The target is D-alanyl-D-alanine dipeptidase.

Target sequence: MNINYLMYSRGVCILITFLMMGNIHIGAHTFPKDSLPRVKSVKDIHTKFVNIEQLSSDFVLDMKYATTDNFLKQKVYDCPKCYLRKATAKALLEAQKDFIRRGYAIKIFDCYRPLSIQKKMWKILPGTHYVANPAKGSKHNRGAAVDITLVELKTGKELNMGTPFDFFGEKAHHSYTKLPKEVLENRKLLKEVMNKYNFKSIFSEWWHYEYRPEMTSPVEDISWECP

Starting nanobody, numbered sequentially along the chain: QLQLVESGGGLVQPGGSLRLSCEASGFSISGEIAYWYRQAPGKQRELVAFISPGGATSYADSVKGRFTISRDNAKNTVYLQMNSLRPEDTAIYYCAKDQYDGPYLRIYWGKGTPVTVSS

In silico complex, binder last:
Amino acid sequence: MNINYLMYSRGVCILITFLMMGNIHIGAHTFPKDSLPRVKSVKDIHTKFVNIEQLSSDFVLDMKYATTDNFLKQKVYDCPKCYLRKATAKALLEAQKDFIRRGYAIKIFDCYRPLSIQKKMWKILPGTHYVANPAKGSKHNRGAAVDITLVELKTGKELNMGTPFDFFGEKAHHSYTKLPKEVLENRKLLKEVMNKYNFKSIFSEWWHYEYRPEMTSPVEDISWECP
Amino acid sequence: QLQLVESGGGLVQPGGSLRLSCEASGFSISGEIAYWYRQAPGKQRELVAFISPGGATSYADSVKGRFTISRDNAKNTVYLQMNSLRPEDTAIYYCAKDQYDGPYLRIYWGKGTPVTVSS
Repeated sequence: MNINYLMYSRGVCILITFLMMGNIHIGAHTFPKDSLPRVKSVKDIHTKFVNIEQLSSDFVLDMKYATTDNFLKQKVYDCPKCYLRKATAKALLEAQKDFIRRGYAIKIFDCYRPLSIQKKMWKILPGTHYVANPAKGSKHNRGAAVDITLVELKTGKELNMGTPFDFFGEKAHHSYTKLPKEVLENRKLLKEVMNKYNFKSIFSEWWHYEYRPEMTSPVEDISWECP
Repeated sequence: QLQLVESGGGLVQPGGSLRLSCEASGFSISGEIAYWYRQAPGKQRELVAFISPGGATSYADSVKGRFTISRDNAKNTVYLQMNSLRPEDTAIYYCAKDQYDGPYLRIYWGKGTPVTVSS
């Protein structure tokens, strides 16, 4: 049986409601149609995760791995969605409200990454520190990490953070201070507000934050459906 | 003054080989991911291969096993060895790298070198 959705990058669908019938004899004559079986189902993802867009339309999504605009130069997600564990998503929403009061909005580059996507990235570029080994998993595979920056509400422009997202050199490290004062202030703003809402930074990536209560959650491989 | 200059393109028969070179100037290629793309007439530019600073490589499925990307950091040059060429490999081949513009990532393109595989 199944129901959700595997298969991706077309203009998809899937349809479908499957309703169960309590009446056995009805089932034979009213069978649902089929594009059925699936699959990592939509129901499985909604047990543990929420689509951040369902909590607020104020997030700016720039899901780099659903496009070719990333260092792998390949689309690895079928569609640009940000799912997160439920408490992580709520905390991110509170951080977003705080940024909005300061004149900014969060722009999101990546969120929960199913382990199968991590394996796809590893096949593209194996054996380097640019892609975490799927045998251990990435922090993103646990559903409590986000890769983010800030945009100004008035202009829609990204704040200058000194490097782009996924810059893998020491200039992206929080300890690197040979940067313009504006950049240091922007990184500090991001870090202080995210820390206020119980997100932990990591040493090597100014954009990466993990929600402390959920950051040690299990690695997951629950897929989402694309339209 | 940043430049990527491709060379080594030309006309070749099916089954033949070419070696493309991409010489960088104005910066060191050794710290960069270097990319080869190609664009056939009337088609979108497509990724062919890339190589990390540490020498890890990746290839499009259509060229895997036939093409080899490599780098020579002393010459500030990236290569694409193309073997067992087919008519569908006919394209302009571009060397590329990521170019940072403040917070924005852009692709910096070389001017390209044409490759024709005659059928």

All structures and effects on binding here are computed rather than measured, and reflect how a structure prediction model judges the interface.

## Candidate 1: Two tyrosines

Problem: What happens when the starting nanobody, our first baseline, takes Y35N in CDR1 and Y104W in CDR3?

Solution: The pair ranks lower and is dropped. In the baseline, binder Y35 hydrogen-bonds to the backbone of target F71 and rests against target K73, while binder Y104 lies against target E158 and bonds to its backbone. The candidate cannot be placed reliably on the target, so its contacts are unknown, and neither substitution can be blamed alone.

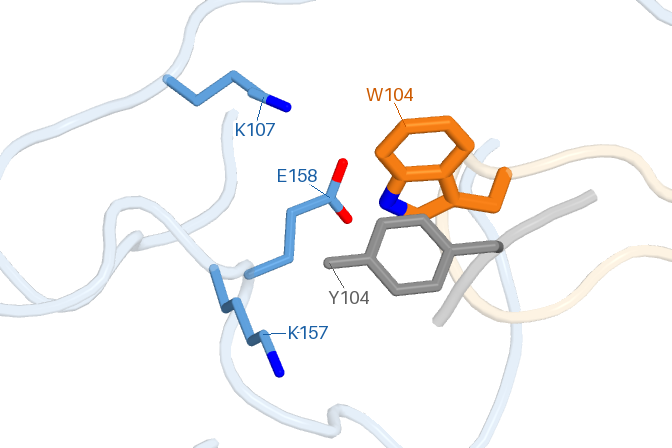
Y104W laid onto the baseline pose near target K107, K157 and E158, with the old side chain gray, the new one orange and target residues blue. Only one of the repeated predictions is pictured each time, with dashes for its possible hydrogen bonds; some don't hold up in repeat predictions, and the text doesn't count them.

## Candidate 2: Lysine at 105

Problem: How does L105K, in CDR3, affect the interface?

Solution: L105K is predicted to bind far more tightly and becomes the baseline. The leucine only grazes target D69, K73 and P164, whereas the lysine forms a salt bridge with D69. It also comes close to the positive charge of target K73, but the new pairing appears to outweigh that repulsion.

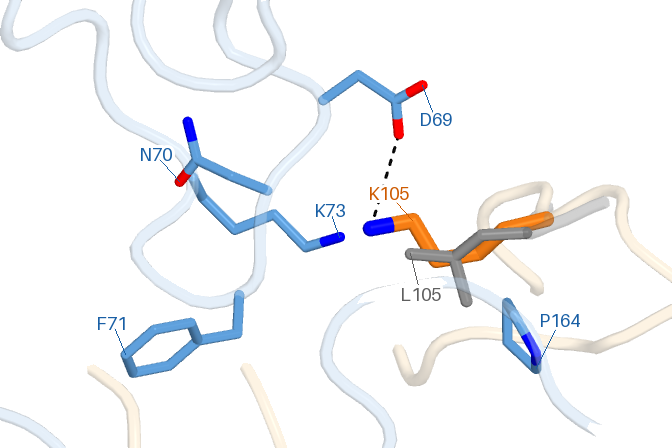
L105K with target D69, N70, F71, K73 and P164.

## Candidate 3: Phenylalanine at 58

Problem: What does S58F do in CDR2?

Solution: S58F ranks far lower, so the serine stays. Binder S58 touches target I124 and hydrogen-bonds to its backbone. Phenylalanine meets target I124 and Q74, but its ring cannot supply that bond. Elsewhere, binder K105 gains contact with target P164, and binder S52 loses target Y130. The added bulk seems a poor trade for the hydrogen bond.

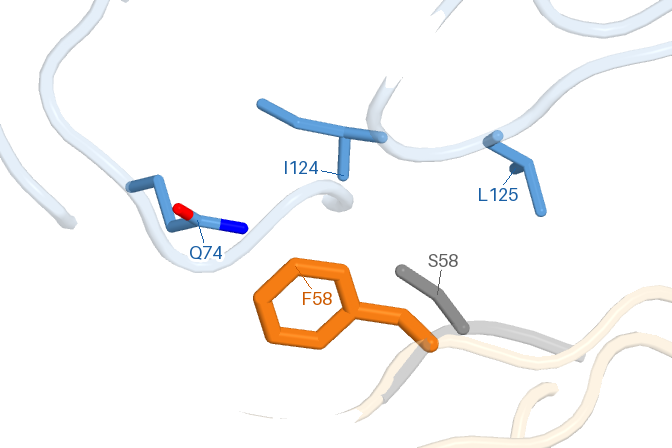
S58F with target Q74, I124 and L125.

## Candidate 4: Positions 54 and 98

Problem: How do G54S in CDR2 and D98T in CDR3 fare together?

Solution: They are predicted to weaken binding greatly, and neither is kept. Binder G54 hardly reaches target Y130, but binder D98 forms a salt bridge with target K73, which neutral threonine cannot reproduce. That loss is a plausible cause, though the substitutions come together and the modelled complex is too uncertain to show new contacts.

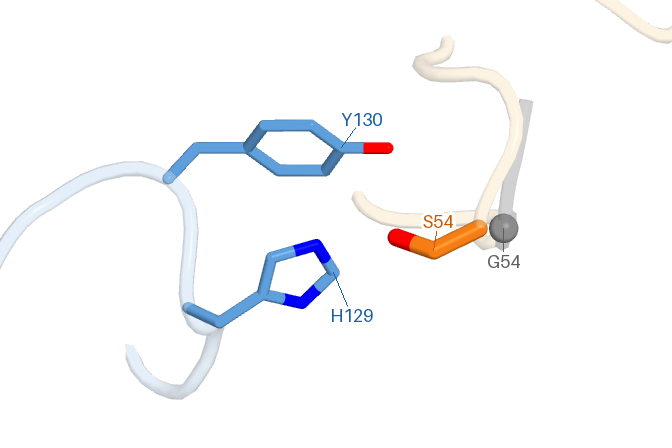
G54S laid onto the baseline pose, with target H129 and Y130.

## Candidate 5: Positions 52 and 54

Problem: What follows from combining S52F and G54D in CDR2?

Solution: The combination ranks higher, and both substitutions join the baseline. Where binder S52 touches only target Y130, F52 reaches a hydrophobic cluster of target F71, L125, Y130 and F168. Binder D54 lies against Y130 and hydrogen-bonds to it. Either gain could explain the result, which comes despite lost packing between binder I33, F50 and S58 and target F71, L125 and I124, respectively.

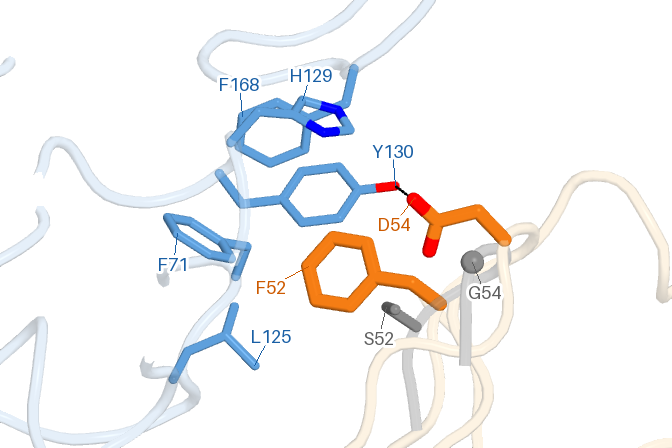
S52F and G54D with target F71, L125, H129, Y130 and F168.

## Candidate 6: Asparagine at 58

Problem: How does the polar substitution S58N compare with the baseline?

Solution: With S58N the nanobody is predicted to bind more weakly, so the baseline stands. Asparagine keeps the hydrogen bond to the backbone of target I124 and adds packing there, while binder F50 regains target L125. These contacts do not explain the drop.

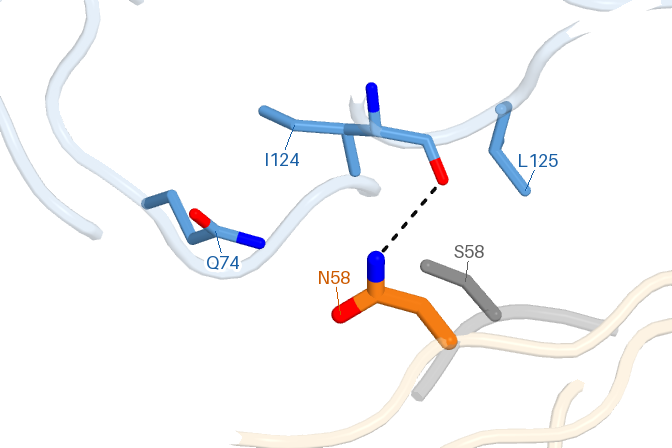
S58N with target Q74, I124 and L125.

## Candidate 7: Lysine at 57

Problem: What is the effect of T57K in CDR2?

Solution: T57K is predicted to strengthen binding and is carried forward. Both threonine and lysine merely brush target L125, so no direct contact accounts for the gain. Binder F50 does settle back against L125, which may point to an indirect effect, although the same contact returns in the lower-ranked S58N candidate.

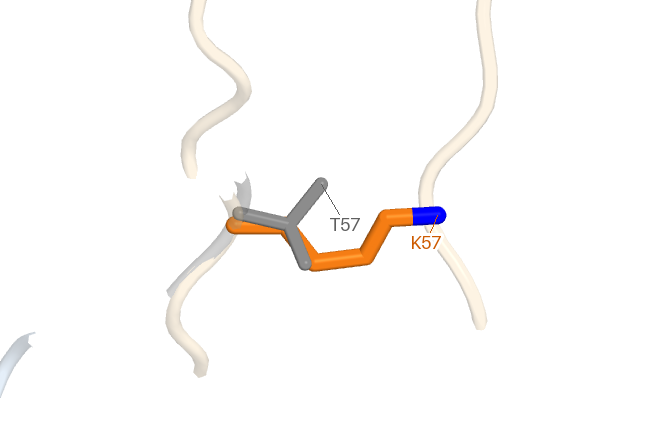
T57K, with no target residue close enough to be drawn.

## Candidate 8: Lysine at 104

Problem: What happens when Y104K replaces a CDR3 ring with a charge?

Solution: Y104K ranks about level with the baseline and is not adopted. The tyrosine leans on target E158 and hydrogen-bonds to its backbone, while the lysine finds no lasting partner. This suggests that the tyrosine's contacts contribute little overall, however convincing they look.

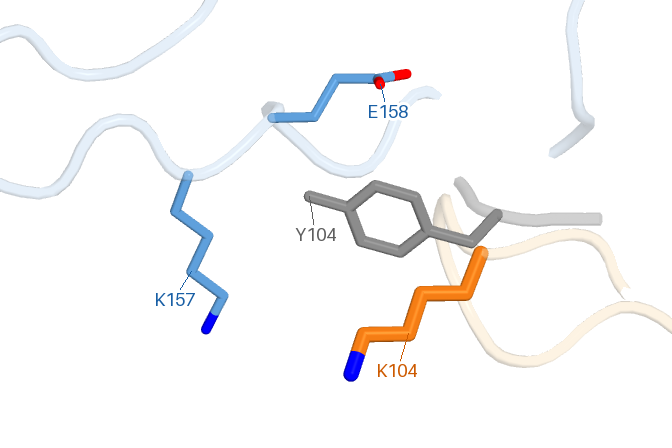
Y104K with target K157 and E158.

## Candidate 9: Positions 58 and 103

Problem: How do two new aromatics, S58W and P103Y, affect the design?

Solution: This candidate is predicted to bind far more weakly and is set aside. Binder W58 touches target Q74 and I124 but lacks serine's backbone hydrogen bond. In CDR3, Y103 meets target L159 and N160, where proline meets E158.

Binder D54 also loses its hydrogen bond to target Y130, and binder L47 and A56 lose their packing with target Q74 and Y130, respectively. The resemblance to S58F makes tryptophan a suspect, but the effect of P103Y cannot be separated out.

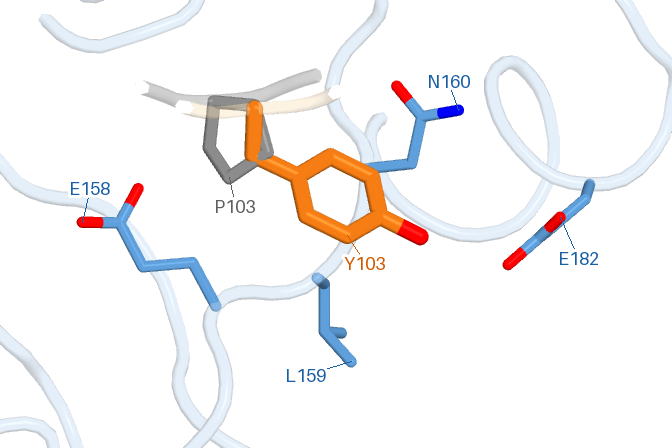
P103Y with target E158, L159, N160 and E182, the old binder laid onto the new pose.

## Candidate 10: Glycine at 58

Problem: What if S58G removes the side chain altogether?

Solution: S58G ranks much lower, and serine remains. Glycine makes only glancing contact with target I124 and L125, the hydrogen bond to I124 disappears, and binder F50 loses target L72. Taken together, the variants at 58 suggest a need for both small size and a hydrogen-bonding group. Glycine offers only the first, and asparagine only the second.

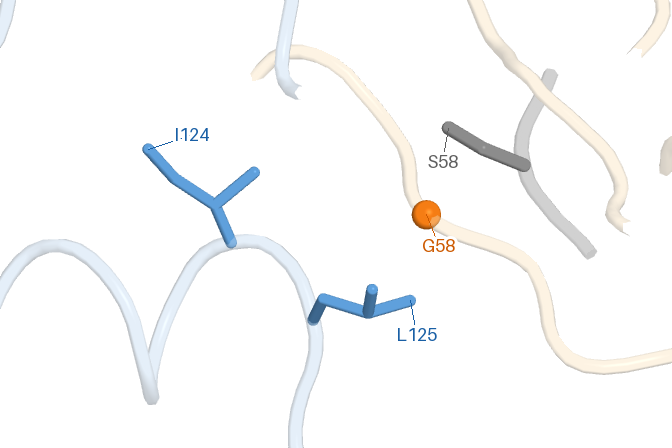
S58G with target I124 and L125.

## Candidate 11: Positions 35 and 52

Problem: What comes of exchanging aromatics through Y35W and F52Y?

Solution: The pair is predicted to weaken binding sharply, leaving the baseline unchanged. Binder W35 still rests against target K73 but loses the hydrogen bond to the backbone of target F71. Binder Y52 now bonds to that backbone and keeps target L125 and Y130, yet gives up packing against F71 and F168. Binder L47 also loses target K73. The relocated bond apparently fails to cover these losses, though each substitution's share is unknown.

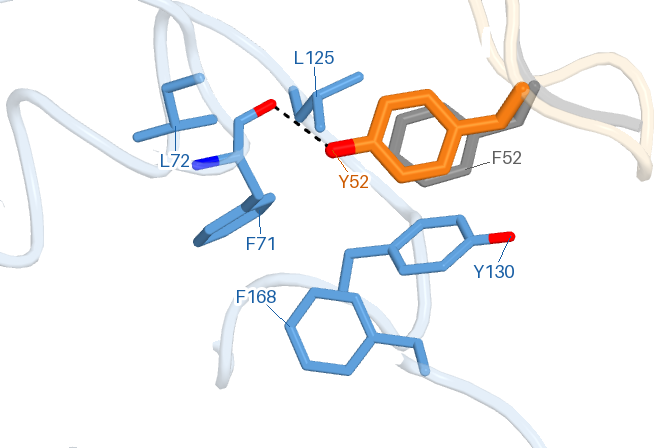
F52Y with target F71, L72, L125, Y130 and F168.

## Candidate 12: Arginine at 100

Problem: Where does Y100R, in CDR3, rank?

Solution: It ranks lower, so the tyrosine is retained. Binder Y100 sits against target P164, whereas arginine only skims target F167, and binder P103 loses its contact with target E158. Aromatic rings often pair well with proline, which may be why tyrosine suits this spot better than a flexible, charged chain.

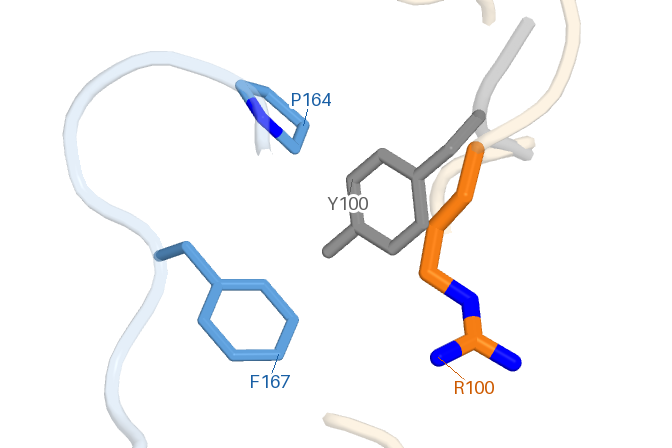
Y100R with target P164 and F167.

## Candidate 13: Glutamine at 35

Problem: What does Y35Q do on its own?

Solution: Weaker binding is predicted for Y35Q, and it is dropped. Glutamine preserves the contact with target K73 but not the hydrogen bond to the backbone of target F71. Binder F50 gains K73, while binder L47 loses target Q74. Tyrosine probably has the reach and rigidity to place its hydroxyl at that backbone, a reading consistent with the candidates carrying Y35N and Y35W.

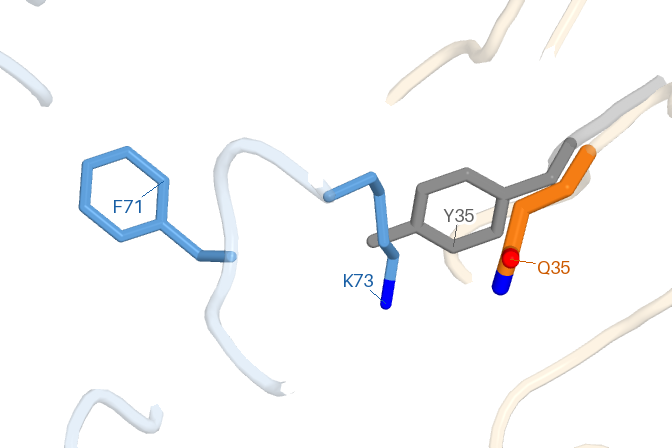
Y35Q with target F71 and K73.

## Candidate 14: Methionine at 52

Problem: How does F52M, trading a ring for a flexible chain, compare?

Solution: F52M is predicted to bind more tightly and enters the baseline. Methionine touches the same target residues as phenylalanine: F71, L125, Y130 and F168. Binder I33 regains target F71, while binder L47 and A56 lose target K73 and Y130, respectively. A flexible hydrophobic chain may fit the cluster more comfortably and leave room for I33.

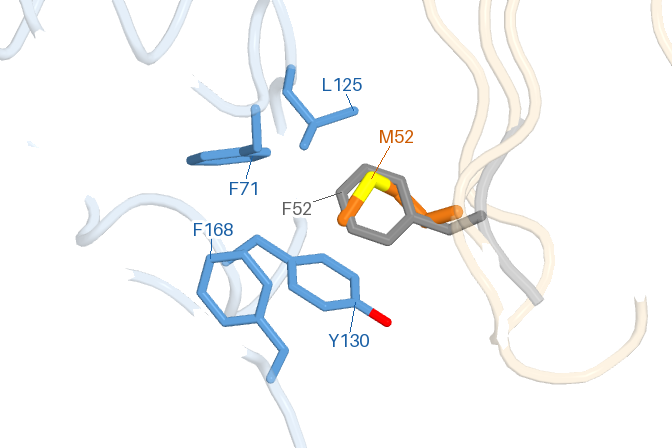
F52M with target F71, L125, Y130 and F168.

## What this target wants

The best design of the series carries S52M, G54D, T57K and L105K. It ranks far higher than the start, and its interface is predicted with confidence.

Final sequence: QLQLVESGGGLVQPGGSLRLSCEASGFSISGEIAYWYRQAPGKQRELVAFIMPDGAKSYADSVKGRFTISRDNAKNTVYLQMNSLRPEDTAIYYCAKDQYDGPYKRIYWGKGTPVTVSS

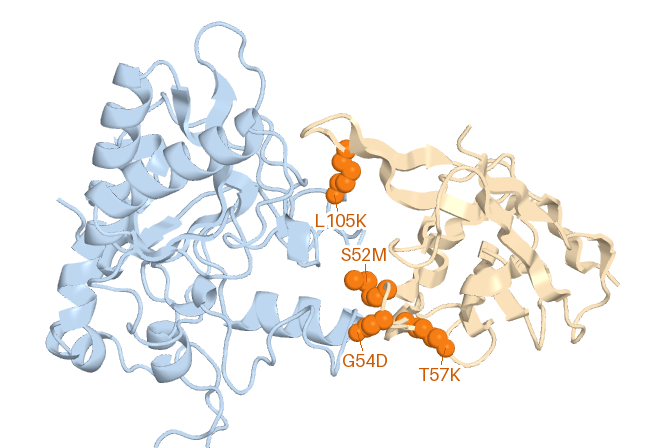
The whole final complex, with the target pale blue, the binder pale orange and the side chains that differ from the start as orange spheres.

The predictions favor a binder that combines hydrophobic packing with well-placed hydrogen bonds to the target's backbone. At binder position 52 they prefer methionine against target F71, L125, Y130 and F168, with binder I33 and F50 packing alongside. They favor tyrosine at 35 and serine at 58, bonded to the backbones of target F71 and I124. Binder D54 rests against target Y130, though its own contribution is never isolated, and K57 is favored without a clear direct contact.

In CDR3, the predictions favor lysine at 105 to pair with target D69 and tyrosine at 100 against target P164. An acid at 98 facing target K73 is probably worth keeping, while position 104 tolerates lysine. They argue against replacing binder Y35, putting arginine at 100, or making the side chain at 58 either larger or smaller than serine.